Shaping a minibinder against a Croceicoccus DUF3168 protein

The binder covers a patch of the Croceicoccus DUF3168 domain-containing protein where a helix lies beside the edge of a β-sheet. Nonpolar side chains line the groove between them, and arginines and glutamates ring it. The 67-residue minibinder lays its first helix along this groove and pairs its third strand with the sheet's edge.

Target sequence: MEIELRSVMLNAFADNPVLSSELNSITEEAPARASLPWLAITTSASTDWSHKTGRGREIRVAVELQCRGDDPATAALLVRRIEKAIEDISEEQDGFTIVSAHFLRARTEQRRPAVRAILFEYRFRLLAH

Starting binder sequence: DDEDDEAAFLLVQSFIESLRDGRSLSPEKIAELRAAFEAAKDDGAPANIDGFRLYFRDGAVELESLN

This is the structural model for those sequences.
């Protein structure tokens, strides 16, 4: 379910018109060379979340947005669109149901040279069909 | 510096507004958020605002859900 969830998230980002027009890369790992801004699913971890009626997984997913440090308005727009894209993911997927997608934390830091990194962490709870 | 802090504040505000279905914060809530941001920056201790914990860690701003 973890691999499929990461694929669903990448498609959700790529299908968002603002994200796909503004981002130079949307990938499963931080790109070695990409023009800013870019978005990547950097890490994920899963634990058992099974119930009496079925198998479940709890998956924490970390997503990284990197933007130019001198353009905070674009970073703010992209933050809103990333969160909307995640929120808009359909509950019913091929082989599992997304029971919840919950924001855990975000971190923003200025890096040098003039790069702003924004890290998002979400907790997904999934039930296998 | 002051420009980096203002950008961080803008991003924290954007996170909170986005998690409220995009609804803008009232001027009073923005003032509360500013006070929490400055307290977290100056004191180095977490500040709570609207179901979130805001703090500075390793030169970065972190926003954590309390739910």
């Amino acid at each position: 379910m973890e691999i499929e969830l990461r694929s669903v998230m990448l498609n959700a980002f790529a299908d968002n018109p603002v994200l796909s027009s503004e981002l130079n890369s949307i990938t499963e790992e931080a790109p070695a060379r990409a023009s800013l801004p870019w978005l990547a699913i950097t890490t994920s971890a899963s634990t058992d979340w099974s119930h009496k009626t079925g198998r479940g997984r709890e998956i924490r997913v970390a997503v990284e947005l990197q933007c130019r440090g001198d353009d905070p308005a674009t970073a703010a727009l992209l933050v809103r669109r990333i969160e909307k894209a995640i929120e808009d993911i359909s509950e019913e997927q091929d082989g599992f149901t997304i029971v919840s997608a919950h924001f855990l934390r975000a971190r923003t830091e200025q890096r040098r040279p003039a790069v702003r990194a924004i890290l998002f962490e979400y907790r997904f709870r999934l039930l296998a069909h | 510096d002051d420009e980096d802090d203002e950008a961080a504040f803008l991003l924290v505000q954007s996170f909170i507004e986005s998690l409220r279905d995009g609804r803008s914060l009232s001027p009073e809530k923005i003032a509360e958020l500013r006070a929490a941001f400055e307290a977290a920056k100056d004191d180095g201790a977490p500040a709570n605002i609207d179901g979130f914990r805001l703090y500075f860690r390793d030169g970065a701003v972190e926003l954590e859900s309390l739910n």

All structures and outcomes here are computed by a prediction model, not measured in an experiment. Each mutant is made from, and compared with, the template, meaning the best design so far. Swaps are always in the binder.

What does Leu11→Phe do in the first helix, where leucine rests against the target's Ala75, Ala76, Arg116 and Ile118? Computed binding goes down. The ring keeps Ile118 but otherwise meets target Val79, Ala106 and Thr108, while binder Ala7, Ser18 and Leu19 lose contacts. Its bulk may nudge the whole helix out of place.

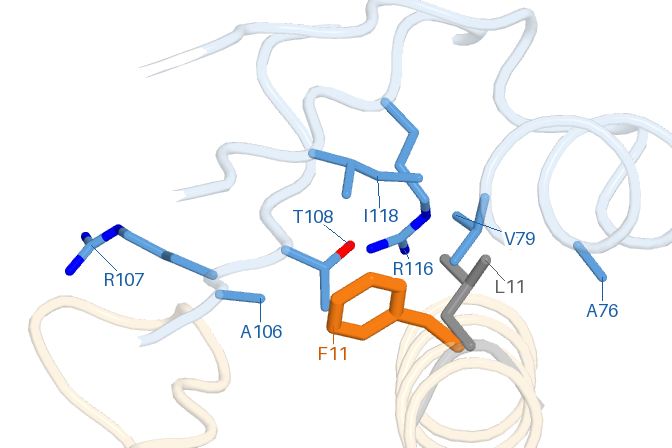
Leu11→Phe near target Ala76, Val79, Thr108 and Ile118, with the old side chain gray, the new one orange and target residues blue. The close-ups each come from a single predicted structure, whose polar contacts are dashed; the description keeps to bonds found in a majority of the models.

How do Ala8→Ile, Ala60→Glu and Glu62→Asp fare together? Helical Ala8 only grazes target Thr108 and Arg116. On the third strand, Ala60 touches target Arg107 and Glu109, and Glu62 forms a salt bridge with Arg107. The predicted effect is strongly negative, and the binder cannot be placed reliably. Repulsion from Glu109, a shortened reach to Arg107 or crowding at position 8 could each contribute.

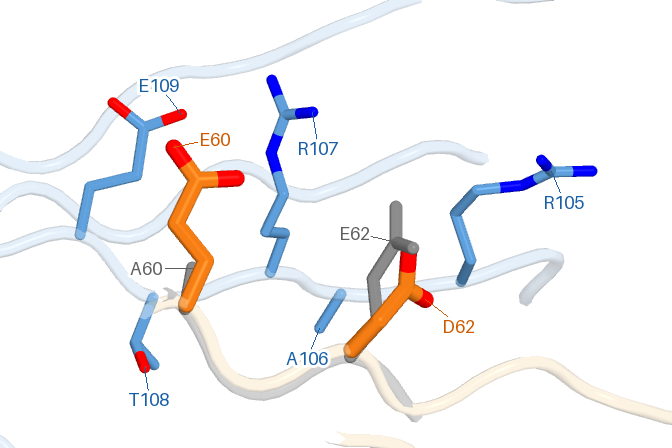
Ala60→Glu and Glu62→Asp beside target Arg105, Arg107 and Glu109.

What follows from Ala7→Leu, at a helix position that touches target Pro72? This mutant is a poorer predicted binder. Leucine adds target Gly69 and Arg116, but binder Leu10 loses target Pro72 and Ala76, and binder Leu11 also loses Ala76. The local gain seems to cost packing farther along the helix.

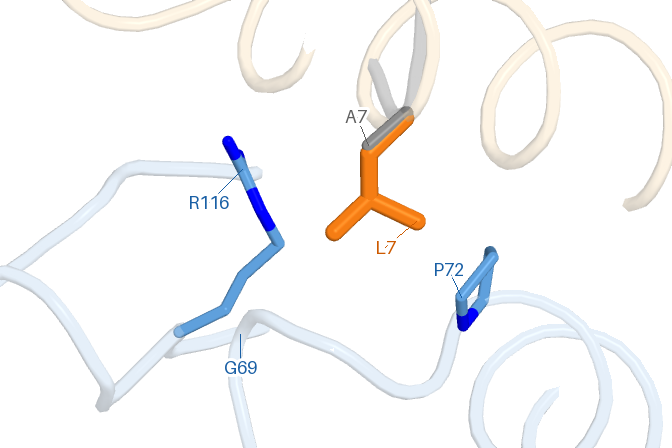
Ala7→Leu with target Gly69, Pro72 and Arg116.

What about Leu11→Pro, Ser18→Asp and Ala60→Ser? Leu11 sits in the groove, Ser18 touches target Arg80 and hydrogen-bonds to Glu83, and Ala60 lies against target Arg107 and Glu109. Computed binding drops sharply, leaving no trustworthy structure of the complex. Proline may break the helix and aspartate may repel Glu83, though the swaps cannot be judged separately.

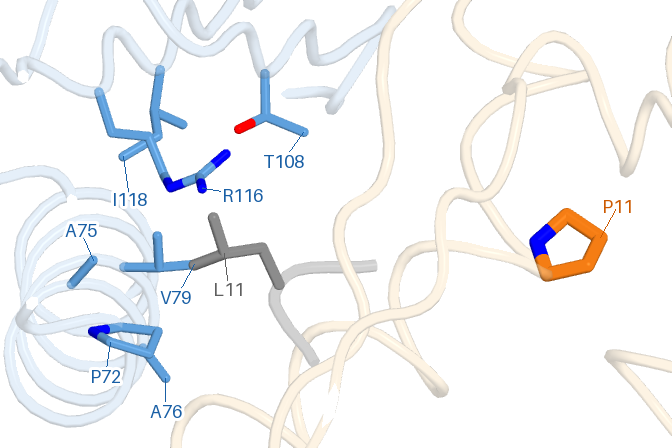
Leu11→Pro, overlaid on the earlier design's pose, near target Ala75, Ala76, Arg116 and Ile118.

How does Leu19→Glu behave at the end of the helix, where leucine contacts target Glu83 and Phe103? It is predicted to be neutral, and leucine stays. Glutamate still touches Phe103 but brings a like charge near Glu83, and binder Ser18 and Asn67 lose contacts with target Arg80 and His102, respectively. The contacts do not explain why this costs so little.

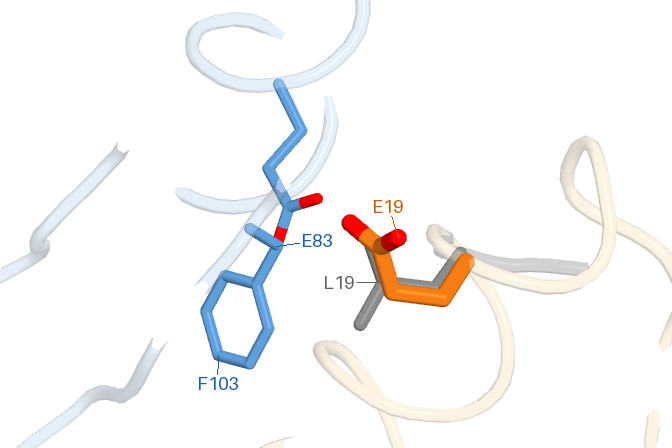
Leu19→Glu beside target Glu83 and Phe103.

What happens with Ser14→Ile, given that this helical serine touches target Ala76 and hydrogen-bonds to Arg80? Computed binding holds about level, so the template is unchanged. Isoleucine lies against target Ala76, Val79 and Arg80, while binder Ser18 loses Arg80. Added nonpolar contact may offset the missing hydrogen bond.

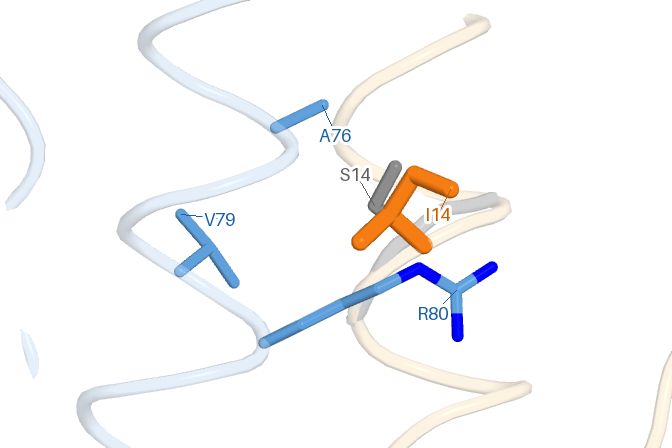
Ser14→Ile with target Ala76, Val79 and Arg80.

And Leu10→Met, where the helix leans on target Pro72 and Ala76? The predicted effect is negligible, and the swap is not kept. Methionine touches the same residues, suggesting that either nonpolar chain can cover this spot.

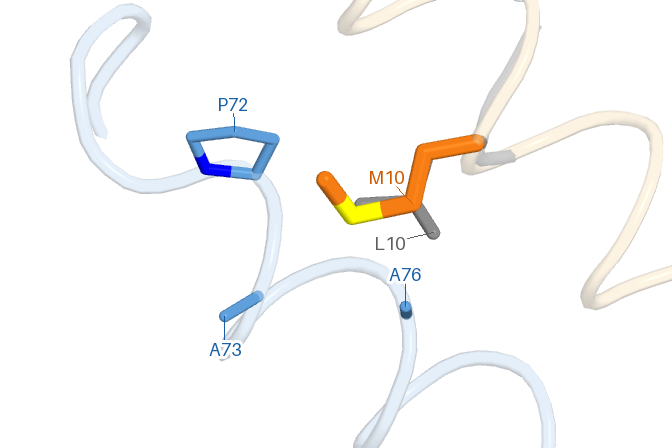
Leu10→Met near target Pro72, Ala73 and Ala76.

What does Leu63→Arg do in the third strand, where the leucine's backbone hydrogen-bonds to that of target Ala106? It is predicted to be highly deleterious, with no dependable placement of the binder. Arginine could make the same backbone bond, so the likely trouble is a long, charged side chain near nonpolar target residues such as Val79 and Phe103.

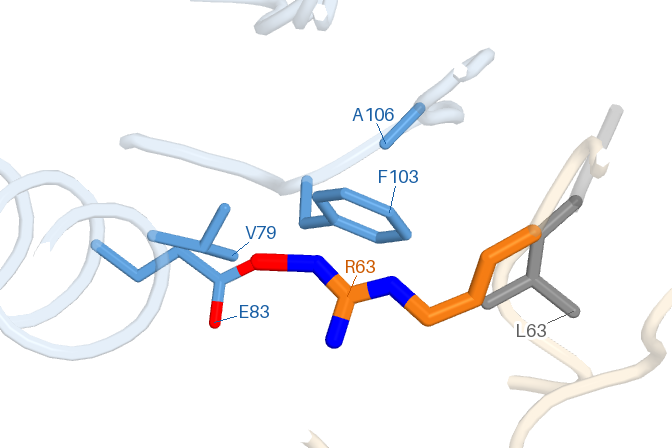
Leu63→Arg with target Val79, Glu83, Phe103 and Ala106.

How does Arg57→Ile play out in the second strand, where arginine has a backbone hydrogen bond with target Arg107? Computed binding hardly moves, and arginine remains. Isoleucine only brushes Arg107, and binder Glu62 stops packing against that residue. These contacts appear dispensable, or their loss is balanced by removing a positive charge near the target's arginines.

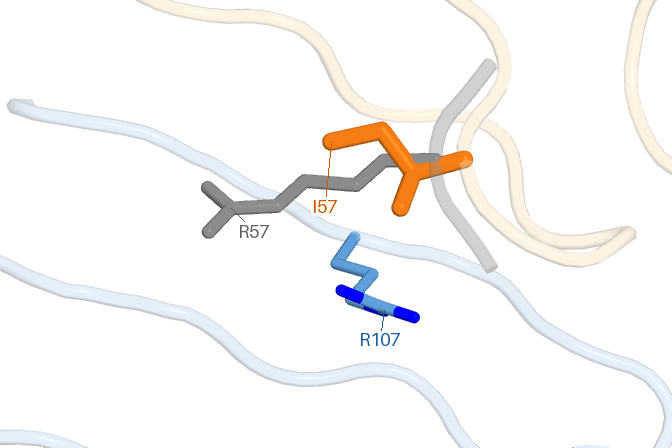
Arg57→Ile beside target Arg107.

What comes of Leu11→Lys, replacing the leucine among target Ala75, Ala76, Arg116 and Ile118? The mutant is a far poorer predicted binder, and its position on the target is uncertain. Lysine probably suffers from bringing positive charge into a largely nonpolar site next to Arg116.

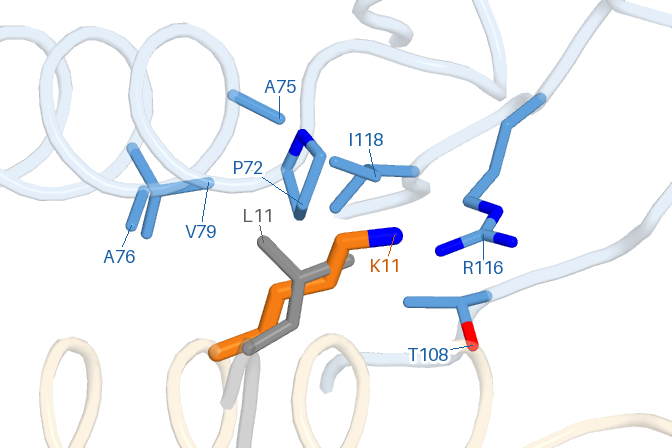
Leu11→Lys near target Ala75, Ala76, Arg116 and Ile118.

What if Leu11→Met, Leu63→Asn and Glu64→Arg come together? Leu11 occupies the groove, Leu63 pairs with the backbone of target Ala106, and Glu64 makes a salt bridge with target Arg105. Computed binding falls steeply, and no reliable contacts can be read. A polar residue at 63 and a charge reversal facing Arg105 are both plausible causes, but no swap is isolated.

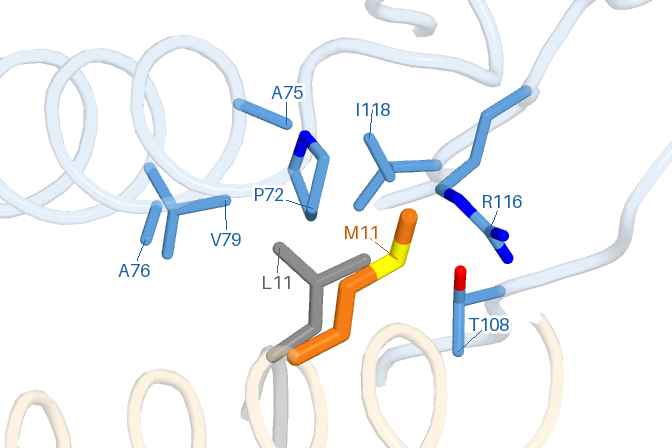
Leu11→Met, overlaid on the earlier design's pose, with target Ala76, Val79, Arg116 and Ile118.

How does Phe15→Trp fare in mid-helix, where phenylalanine contacts target Val79, Glu83, Phe103, Ala106, Ile118 and Phe120? The predicted effect is negative. Tryptophan leaves Glu83, Phe103 and Phe120 for target Arg107 and Thr108, and binder Leu10 and Leu19 lose contacts too. The larger ring seems too big to sit where phenylalanine does.

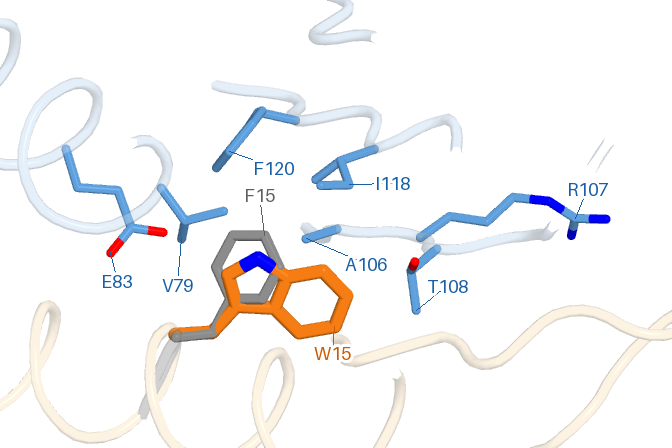
Phe15→Trp among target Val79, Ala106, Arg107, Thr108 and Phe120.

What about Val61→Ala, at a third-strand residue whose backbone hydrogen-bonds to that of target Thr108? Computed binding goes up, and this mutant becomes the template. Alanine makes the same bond, so the contacts offer no explanation. Perhaps a smaller side chain lets the strand and helix settle more comfortably.

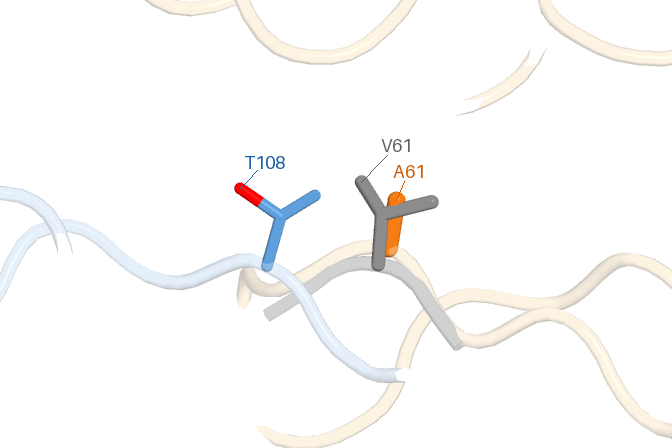
Val61→Ala beside target Thr108.

What does Phe15→Ile do in this template, where the ring touches target Val79, Phe103, Ala106, Ile118 and Phe120? The swap is predicted to be beneficial and is carried forward with Ala61. Isoleucine contacts only Phe103, so added packing is not the evident cause. Taken with the tryptophan result, this suggests that less bulk here helps the helix fit.

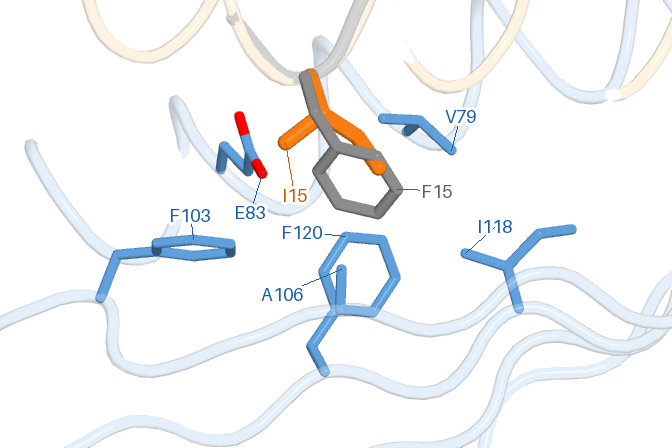
Phe15→Ile among target Val79, Phe103, Ala106, Ile118 and Phe120.

How do Leu11→Glu, Ser14→Ala and Leu19→Phe act together along the helix? In the template, Leu11 contacts target Ala75, Ala76, Arg116 and Ile118, Ser14 touches target Ala76, and Leu19 meets target Glu83 and Phe103. The result is a better predicted binder, and all three swaps enter the template.

Glu11 forms a salt bridge with target Arg116 and lies against Thr108 and Ile118. Ala14 touches target Ala76 and Val79, and Phe19 keeps the leucine's partners. Binder Ala7 shifts from target Pro72 to Arg116, binder Ile15 trades Phe103 for Val79 and Ala106, and binder Leu10 loses Ala76. The charge pairing is a plausible contributor, consistent with the opposite result for lysine, but the gain belongs to the set.

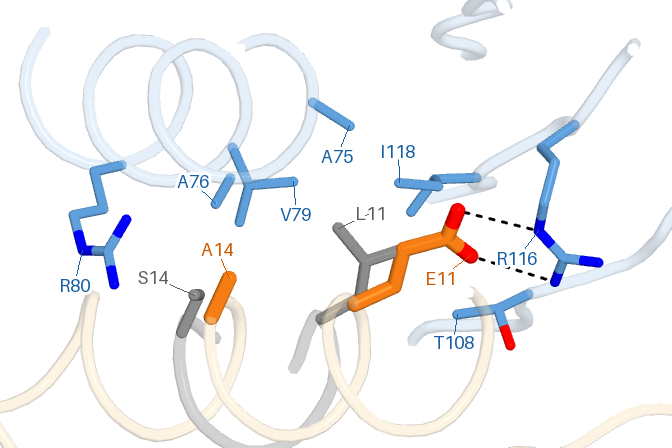
Leu11→Glu and Ser14→Ala with target Ala76, Val79, Thr108, Arg116 and Ile118.

What follows from Ala7→Phe, now that this alanine rests on target Arg116? Computed binding is essentially unchanged, and alanine stays. The ring adds target Gly69 and Pro72. As with leucine here, extra contact brings no predicted gain, perhaps because this rim of the site has little to offer.

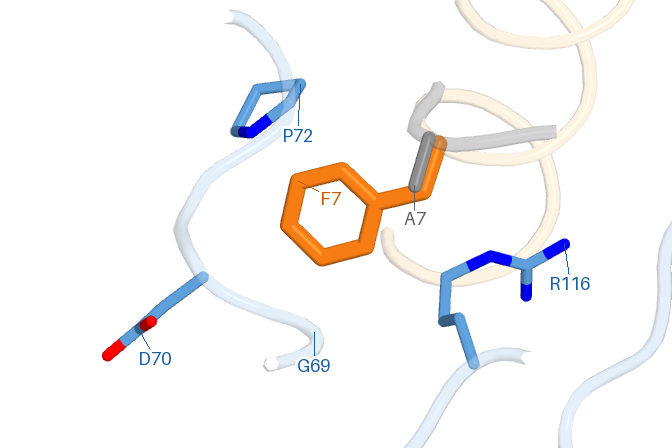
Ala7→Phe near target Gly69, Asp70, Pro72 and Arg116.

The best design overall carries Leu11→Glu, Ser14→Ala, Phe15→Ile, Leu19→Phe and Val61→Ala. It is a far better predicted binder than the start, and its interface is modelled with confidence.

Final binder sequence: DDEDDEAAFLEVQAIIESFRDGRSLSPEKIAELRAAFEAAKDDGAPANIDGFRLYFRDGAAELESLN

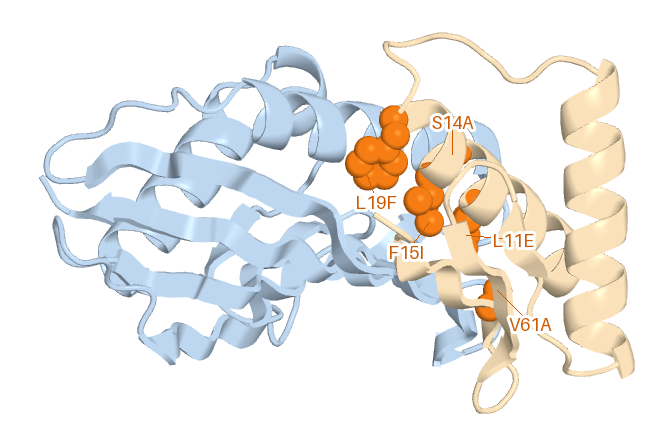
The final complex, with the target pale blue, the binder pale orange and side chains that differ from the start as orange spheres.

For this target, the predictions favor a helix in the groove and a strand paired with the sheet's edge, the backbones of binder positions 61, 63 and 65 bonding to target Thr108, Ala106 and Leu104. On that strand they favor alanine over valine at 61, nonpolar leucine at 63, and keeping the glutamates at 62 and 64 near target Arg105 and Arg107, though those acids are changed only alongside other swaps. On the helix they favor a nonpolar chain at 10 and a medium-sized one at 15, and, as a set, glutamate at 11 facing target Arg116, alanine at 14 and phenylalanine at 19. Alanine is enough at 7. They argue against lysine or phenylalanine at 11, tryptophan at 15, leucine at 7, arginine at 63 and, less directly, proline within the helix.